User: The target is a BON domain-containing protein from Pseudonocardia sp.: MSERYDPDAGRDPRREALDIETAVGVALGRNTRLHGHRITATAGPEGLLTLTGTVATQALRKEVELTCWTLPGVWTLHDELVVGRSTPHVPVRGAAS

The starting binder is a nanobody, numbered sequentially along its chain: QVQLQESGGGLVQAGGSLRLSCAASGSTSSIDIMGWYRQAPGKEREFVAGIDDDGLTTYADSVKGRFTISRDNDTVYLQMNSLKPEDTAVYYCAAAVLVDRVSYIYKSYWGQGTQVTVSS

Backbone model:
């Protein structure tokens, strides 16, 4: 029988989850366009990565998806991010000075 | 049921160039992300380059400035310039396909790989 061994077989799932979540944090932290966004990544079984949080635009959501997809150990991406529009910070009304 | 077929690998001298191609078939919807990974003997698979359906790209630091990913629909290309012996690896095409639009679930699909060998 030829070796169809999955080299990750038998790995501790909890350690793998921590490794993936750490890698996500590093990768997202390197992207300055995501500064100020709160994104949580939770690793599940069989390479599942679930993303939660809010990003300001659909373009940023796609950046997060691409970044996470590139990480080792991610086979299924469950994107639960919410695209939130920036609430217009109306700097001043009555002071329209 | 997405199938990926790579081509363009081969033997090249250091400093040379190669262009890899990968065609995807079997998907009823457009493929959201396509990319390239590589694995040298005895090493873990590493990301090389990725591109989404809007043309957003990302590259591994080790290939920035030398490799260019591009895409025409469901065909992805990797132009590899200034090749070094450390670029020697099996290069795998990969795709992320949205398989559940309600829950935004993406699954990864892989090709069988194409060998790139860079001799000094």
């Amino acid at each position: 029988m030829s070796e169809r061994y999955d080299p990750d077989a038998g790995r501790d799932p909890r350690r793998e989850a921590l490794d993936i979540e750490t890698a996500v944090g590093v990768a997202l932290g390197r992207n300055t366009r995501l500064h100020g966004h709160r994104i949580t990544a939770t690793a599940g079984p069989e390479g599942l990565l679930t993303l939660t949080g809010t990003v300001a635009t659909q373009a940023l959501r796609k950046e997060v998806e691409l970044t996470c997809w590139t990480l080792p150990g991610v086979w299924t991406l469950h994107d639960e991010l919410v695209v939130g529009r920036s609430t217009p910070h109306v700097p001043v009304r009555g002071a329209a000075s | 049921q997405v199938q990926l077929q790579e081509s363009g690998g081969g033997l090249v001298q250091a400093g040379g160039s190669l262009r890899l191609s990968c065609a995807a078939s079997g998907s009823t919807s457009s493929i959201d992300i396509m990319g390239w990974y590589r694995q040298a003997p005895g090493k873990e698979r590493e990301f090389v380059a990725g591109i989404d359906d809007d043309g957003l790209t990302t590259y591994a630091d080790s290939v920035k400035g030398r490799f260019t990913i591009s895409r025409d629909n469901d065909t992805v290309y990797l132009q590899m310039n200034s090749l070094k012996p450390e670029d020697t690896a099996v290069y795998y095409c990969a795709a992320a396909v949205l398989v559940d639009r309600v829950s935004y679930i993406y699954k990864s699909y892989w090709g069988q790989g194409t060998q790139v060998t860079v001799s000094s």

Where do they meet?

Model: Mainly along the target's helix at K62 to T70 and its W75 to D79 stretch, which pairs backbone to backbone with the nanobody's CDR3. All structures and binding changes here are computed, not observed. Each variant is built on, and compared with, the working design, the best so far.

User: How is K107M predicted to fare?

Model: Worse. CDR3's K107 rests against target T76. Methionine keeps a long chain and drops the charge, but the variant has no reliable pose to explain the loss.

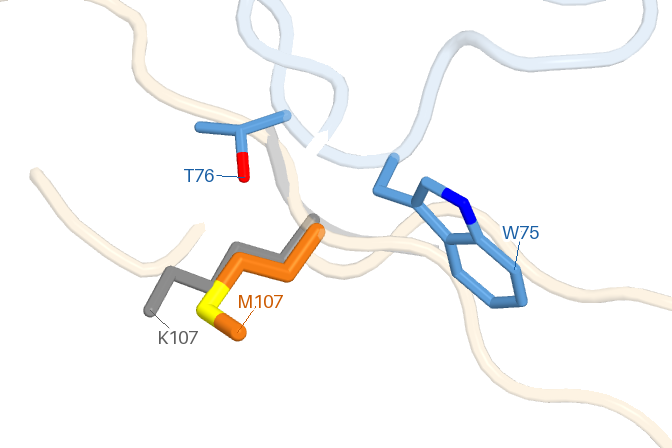
K107M near W75 and T76, with the old side chain gray, the new one orange and target residues blue. Dashes in these pictures mark polar contacts in a single prediction; only those that persist from model to model count as bonds in the text.

User: Do G35E, L56V and S103E together help or hurt?

Model: They hurt badly in the prediction. CDR1's G35 grazes target W69, CDR2's L56 lies against E63 and L66, and CDR3's S103 makes a backbone hydrogen bond to H78. No dependable pose emerges, though glutamate at 35 may crowd W69.

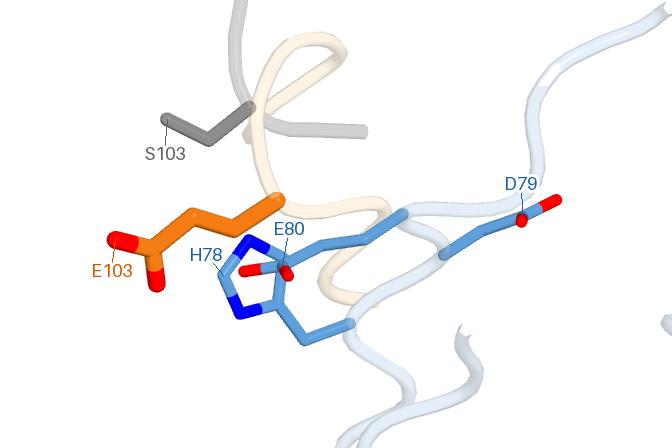
S103E, laid onto the earlier pose, near target H78, D79 and E80.

User: Does Y104N with I105W leave predicted binding unchanged?

Model: No, it drops sharply. In CDR3, Y104 contacts target R61 and D79, pairing with D79's backbone, while I105 touches H78. The new pose is uncertain; shrinking one side chain and enlarging its neighbor may disturb the pairing.

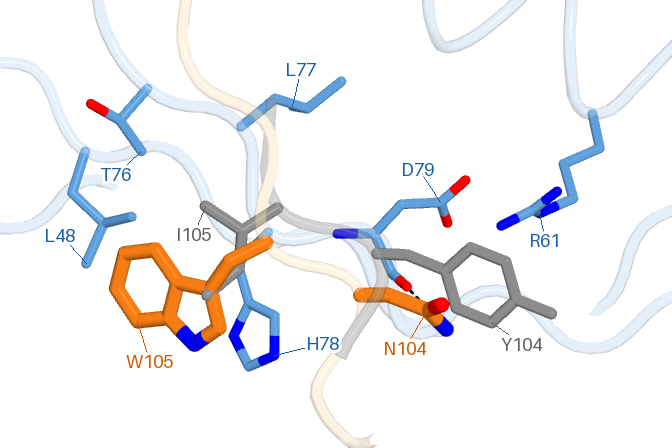
Y104N and I105W near target R61, H78 and D79.

User: Is the modelled effect of A94H with Y106R enhancing, neutral or detrimental?

Model: Strongly detrimental. CDR3's A94 meets target W69, while Y106 hydrogen-bonds to E65 and lies along L77. Arginine could in principle pair with E65, but no credible pose supports that.

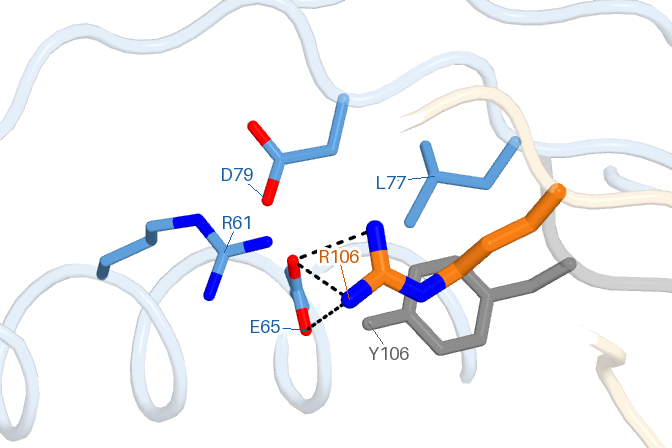
Y106R near target E65 and L77.

User: Is the variant with L56R and Y106R a stronger predicted binder?

Model: No, far weaker, with no settled pose. Charged side chains may poorly replace the leucine against target L66 and the tyrosine against L77, though neither substitution is isolated.

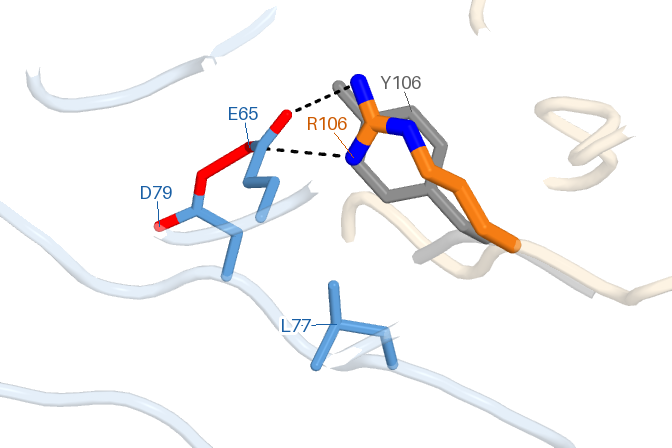
Y106R beside target E65, L77 and D79.

User: Which predicted label fits T57Q, Y104D and S108F: beneficial, detrimental or neutral?

Model: Detrimental. CDR2's T57 only brushes target L66, but CDR3's S108 hydrogen-bonds to W69 and W75. Phenylalanine lacks its hydroxyl, and aspartate at 104 might repel D79. The pose is too uncertain to tell.

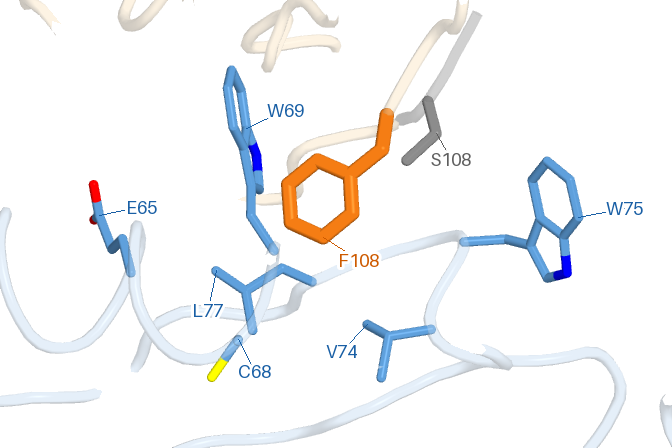
S108F near target W69 and W75.

User: How does A96L with S103Y compare in the prediction?

Model: About equally. Leucine at CDR3's 96 touches target W69 as alanine does, and tyrosine keeps the H78 bond, which needs only backbone. The framework loses contacts with target T70 and R30. The working design stays.

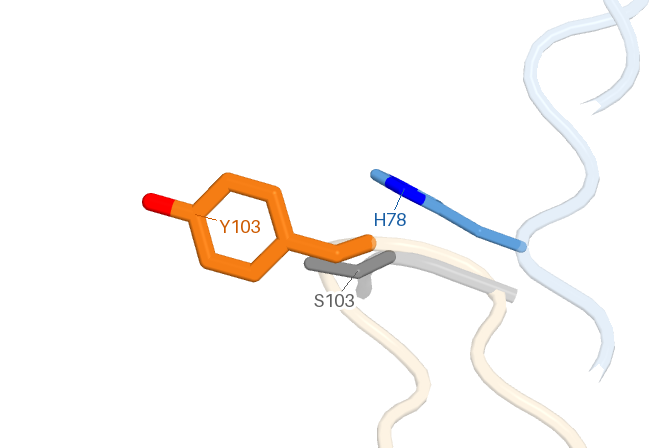
S103Y beside target H78.

User: Is T58R expected to help or hurt?

Model: It helps. CDR2's threonine touches target L66; arginine keeps that, reaches T67 and hydrogen-bonds to T70. Its reach along the helix seems to outweigh framework Y37's lost hydrogen bond to W69. T58R joins the working design.

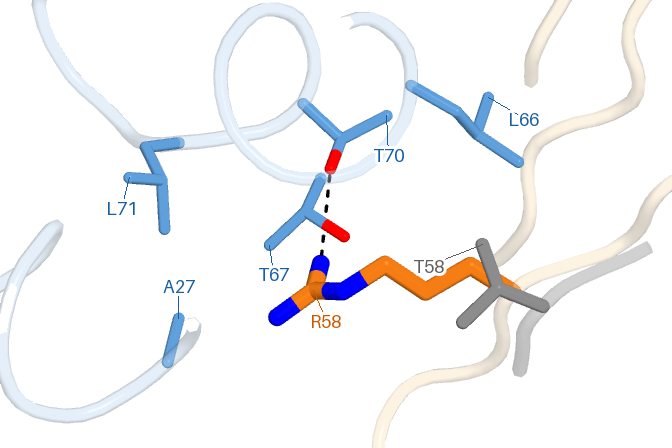
T58R near target L66, T67 and T70.

User: Does S103R with K107M leave computed binding unchanged?

Model: No, it goes up, and both carry forward. Arginine keeps the backbone bond to target H78 and also leans against that residue. Position 107 only skims W75 and T76 before and after. K107M alone fares worse in the starting design, so arginine may be responsible, but the background differs.

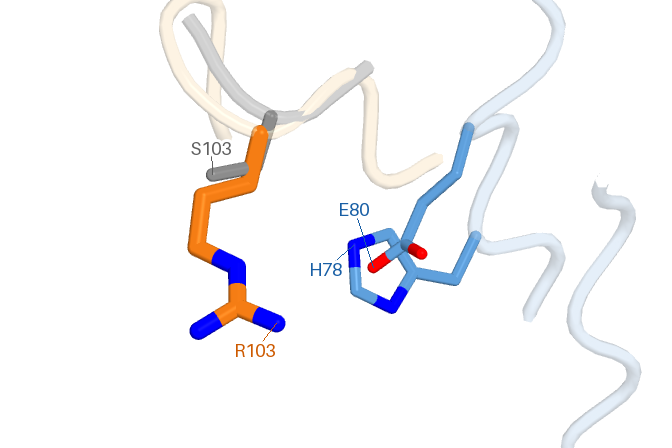
S103R near target H78 and E80.

User: How would you classify the predicted effect of T57G, A95Y and Y106D?

Model: Strongly detrimental, with no trustworthy pose. T57 and CDR3's A95 have only glancing contact with target L66 and W69, respectively. Aspartate at 106 may repel E65, where tyrosine makes a hydrogen bond.

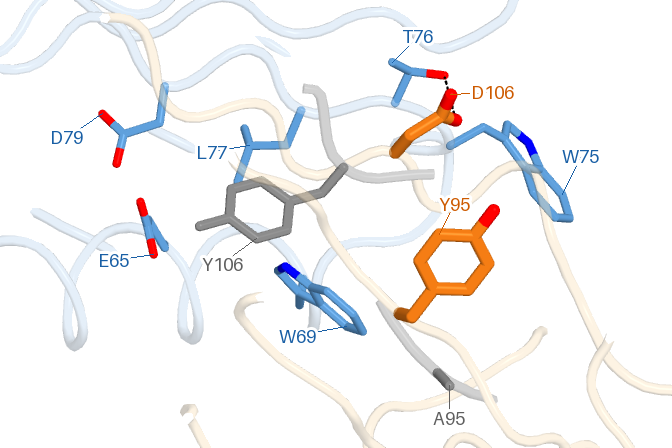
Y106D and A95Y near target E65, W69 and L77.

User: Is L56S with S108N expected to bind more strongly?

Model: No, much more weakly. Serine offers less nonpolar surface to target L66, and asparagine may not fit S108's hydrogen bonds to W69 and W75. Without a reliable pose, both remain inferences.

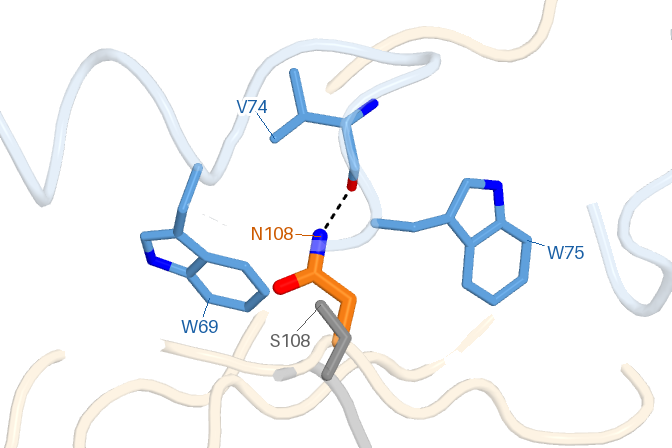
S108N near target W69, V74 and W75.

User: Which predicted label suits D52N?

Model: Neutral, so it is not kept. CDR2's D52 now only grazes target K62, as does asparagine, suggesting that this charge contributes little.

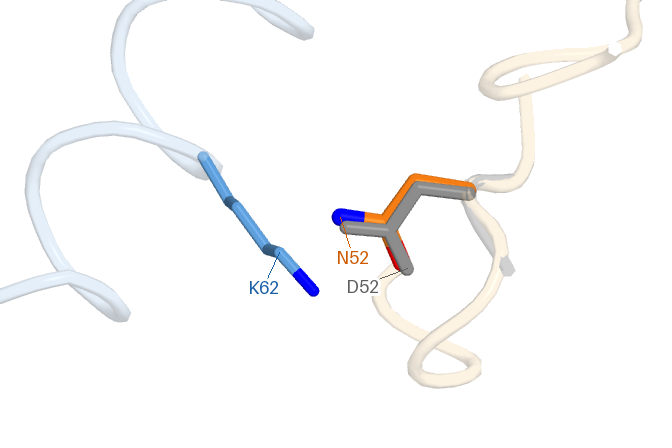
D52N beside target K62.

User: How do D54N, Y104W and S108L fare in the model?

Model: Worse. CDR2's D54 loses its salt bridge to target K62, although binder D32 gains one. Tryptophan keeps only the backbone pairing with D79. Leucine touches W69 and W75 and retains the backbone pairing, but loses serine's other hydrogen bonds. These polar losses may explain the decline.

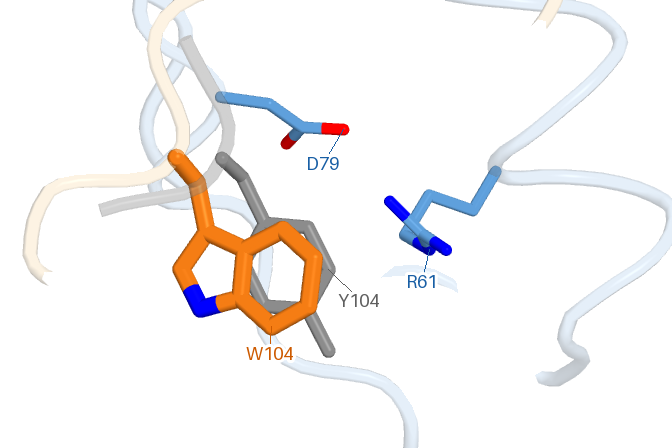
Y104W near target R61 and D79.

User: Does L56I with R58H help or hurt predicted binding?

Model: It hurts greatly, leaving no convincing pose. Isoleucine branches closer to the backbone and may fit differently against target E63 and L66, while histidine may fall short of arginine's bond to T70.

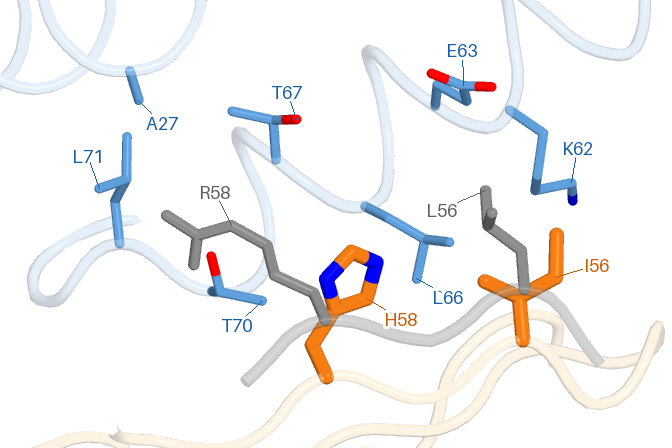
R58H and L56I near target E63, L66 and T70.

User: Do D32L, D52N and V102R leave modelled binding unchanged?

Model: No, it rises, and all carry forward. Leucine removes a CDR1 negative charge near target E65, N52 brushes K62, E63 and L66, and CDR3's 102, previously without steady contact, gains a backbone bond to H78.

The pose shifts, and CDR3 slides by one residue: R103 now pairs with target D79, I105 with L77 and M107 with W75. R58 trades its T70 hydrogen bond for a salt bridge to E63. Relieved repulsion may contribute, but no single substitution can be credited.

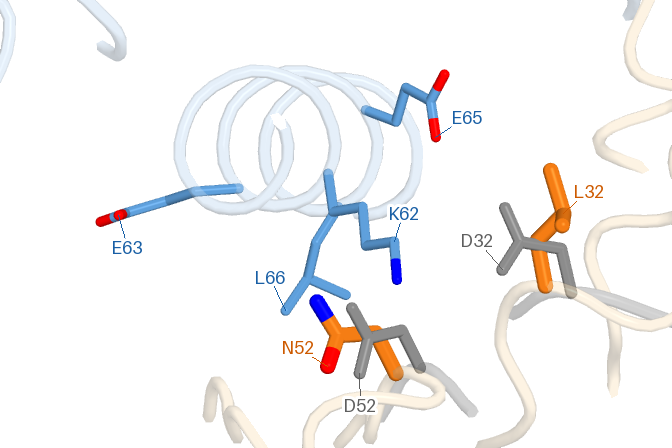
D52N and D32L near target K62, E63, E65 and L66.

User: Is A96M enhancing, neutral or detrimental for predicted affinity?

Model: Strongly detrimental. Methionine keeps alanine's contact with target W69 and reaches L77, but the pose shifts. R102 loses its H78 bond, and Y104 replaces R103 opposite D79. The longer side chain seems to displace CDR3, although leucine is tolerated here, alongside S103Y, in the starting design.

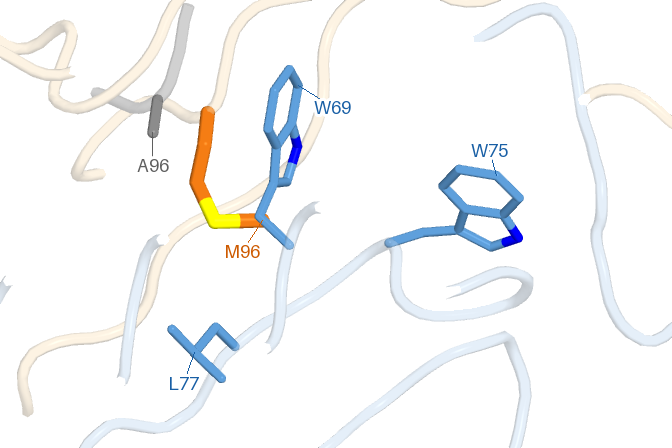
A96M near target W69, W75 and L77.

User: Is the variant with L56Y, A95G and Y104F predicted to be stronger?

Model: No, weaker. Tyrosine keeps leucine's contacts with target E63 and L66, and position 95 still just brushes W69. Y104's hydrogen bond to H78 disappears as the pose shifts and phenylalanine moves to R61 and D79. Framework Y37 and F47 also lose interactions with W69. The missing hydroxyl may matter, but it is not isolated.

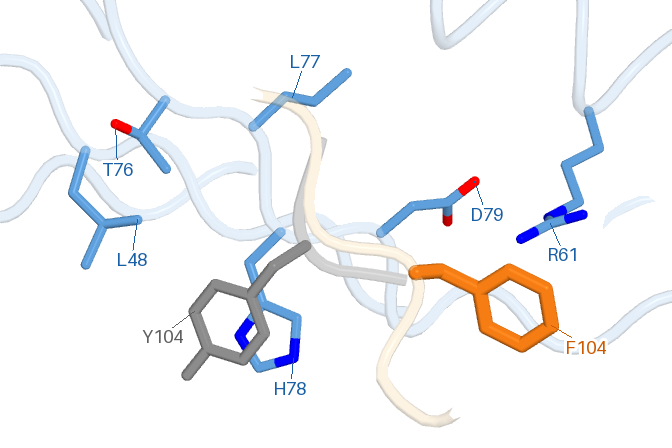
Y104F near target R61, H78 and D79.

User: What label does the prediction give R58V with R103S?

Model: Neutral, so neither is kept. Valine still touches target L66 and T70, and serine still pairs with D79's backbone. Salt bridges to E63, E65 and D79 go, but so do close approaches to the like charges of target R33 and R61, which may offset the loss.

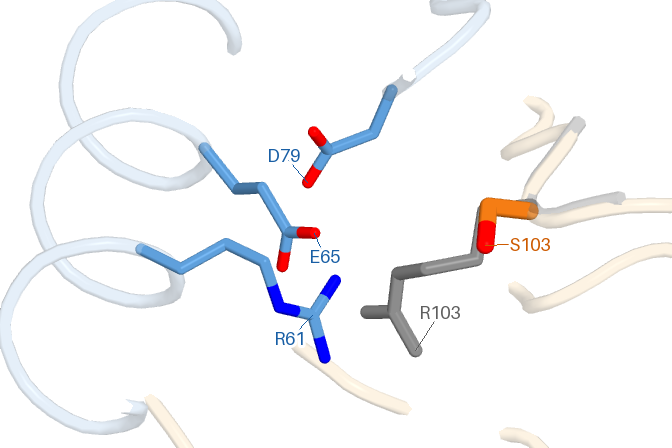
R103S near target R61, E65 and D79.

User: Which design is best overall?

Model: The one carrying D32L, D52N, T58R, V102R, S103R and K107M, predicted to bind far better than the start, with a confidently modelled interface: QVQLQESGGGLVQAGGSLRLSCAASGSTSSILIMGWYRQAPGKEREFVAGINDDGLTRYADSVKGRFTISRDNDTVYLQMNSLKPEDTAVYYCAAAVLVDRRRYIYMSYWGQGTQVTVSS

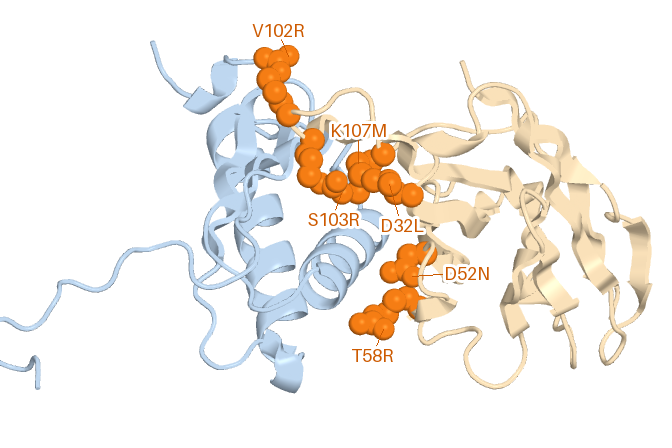
The final complex, with the target pale blue, the binder pale orange and side chains differing from the start as orange spheres.

User: What does this target want from a binder?

Model: The predictions favor a covered helix and a paired strand. Binder I33, Y37, F47, A94 and A96 give target W69 nonpolar and aromatic company, L56 covers L66, and acidic D53 and D54 meet K62. CDR3's backbone pairs with W75, L77 and D79, while Y104 hydrogen-bonds to H78 and methionine at 107 nestles among C68, W69, V74 and L77. Arginine suits 58 and 103, though valine and serine together do about as well in the final pose.

The predictions disfavor methionine at 96 and, more tentatively, an acid at 32 near target E65. Every variant replacing binder L56, Y104, Y106 or S108 fares worse, always alongside other substitutions, so keeping those residues is the cautious choice.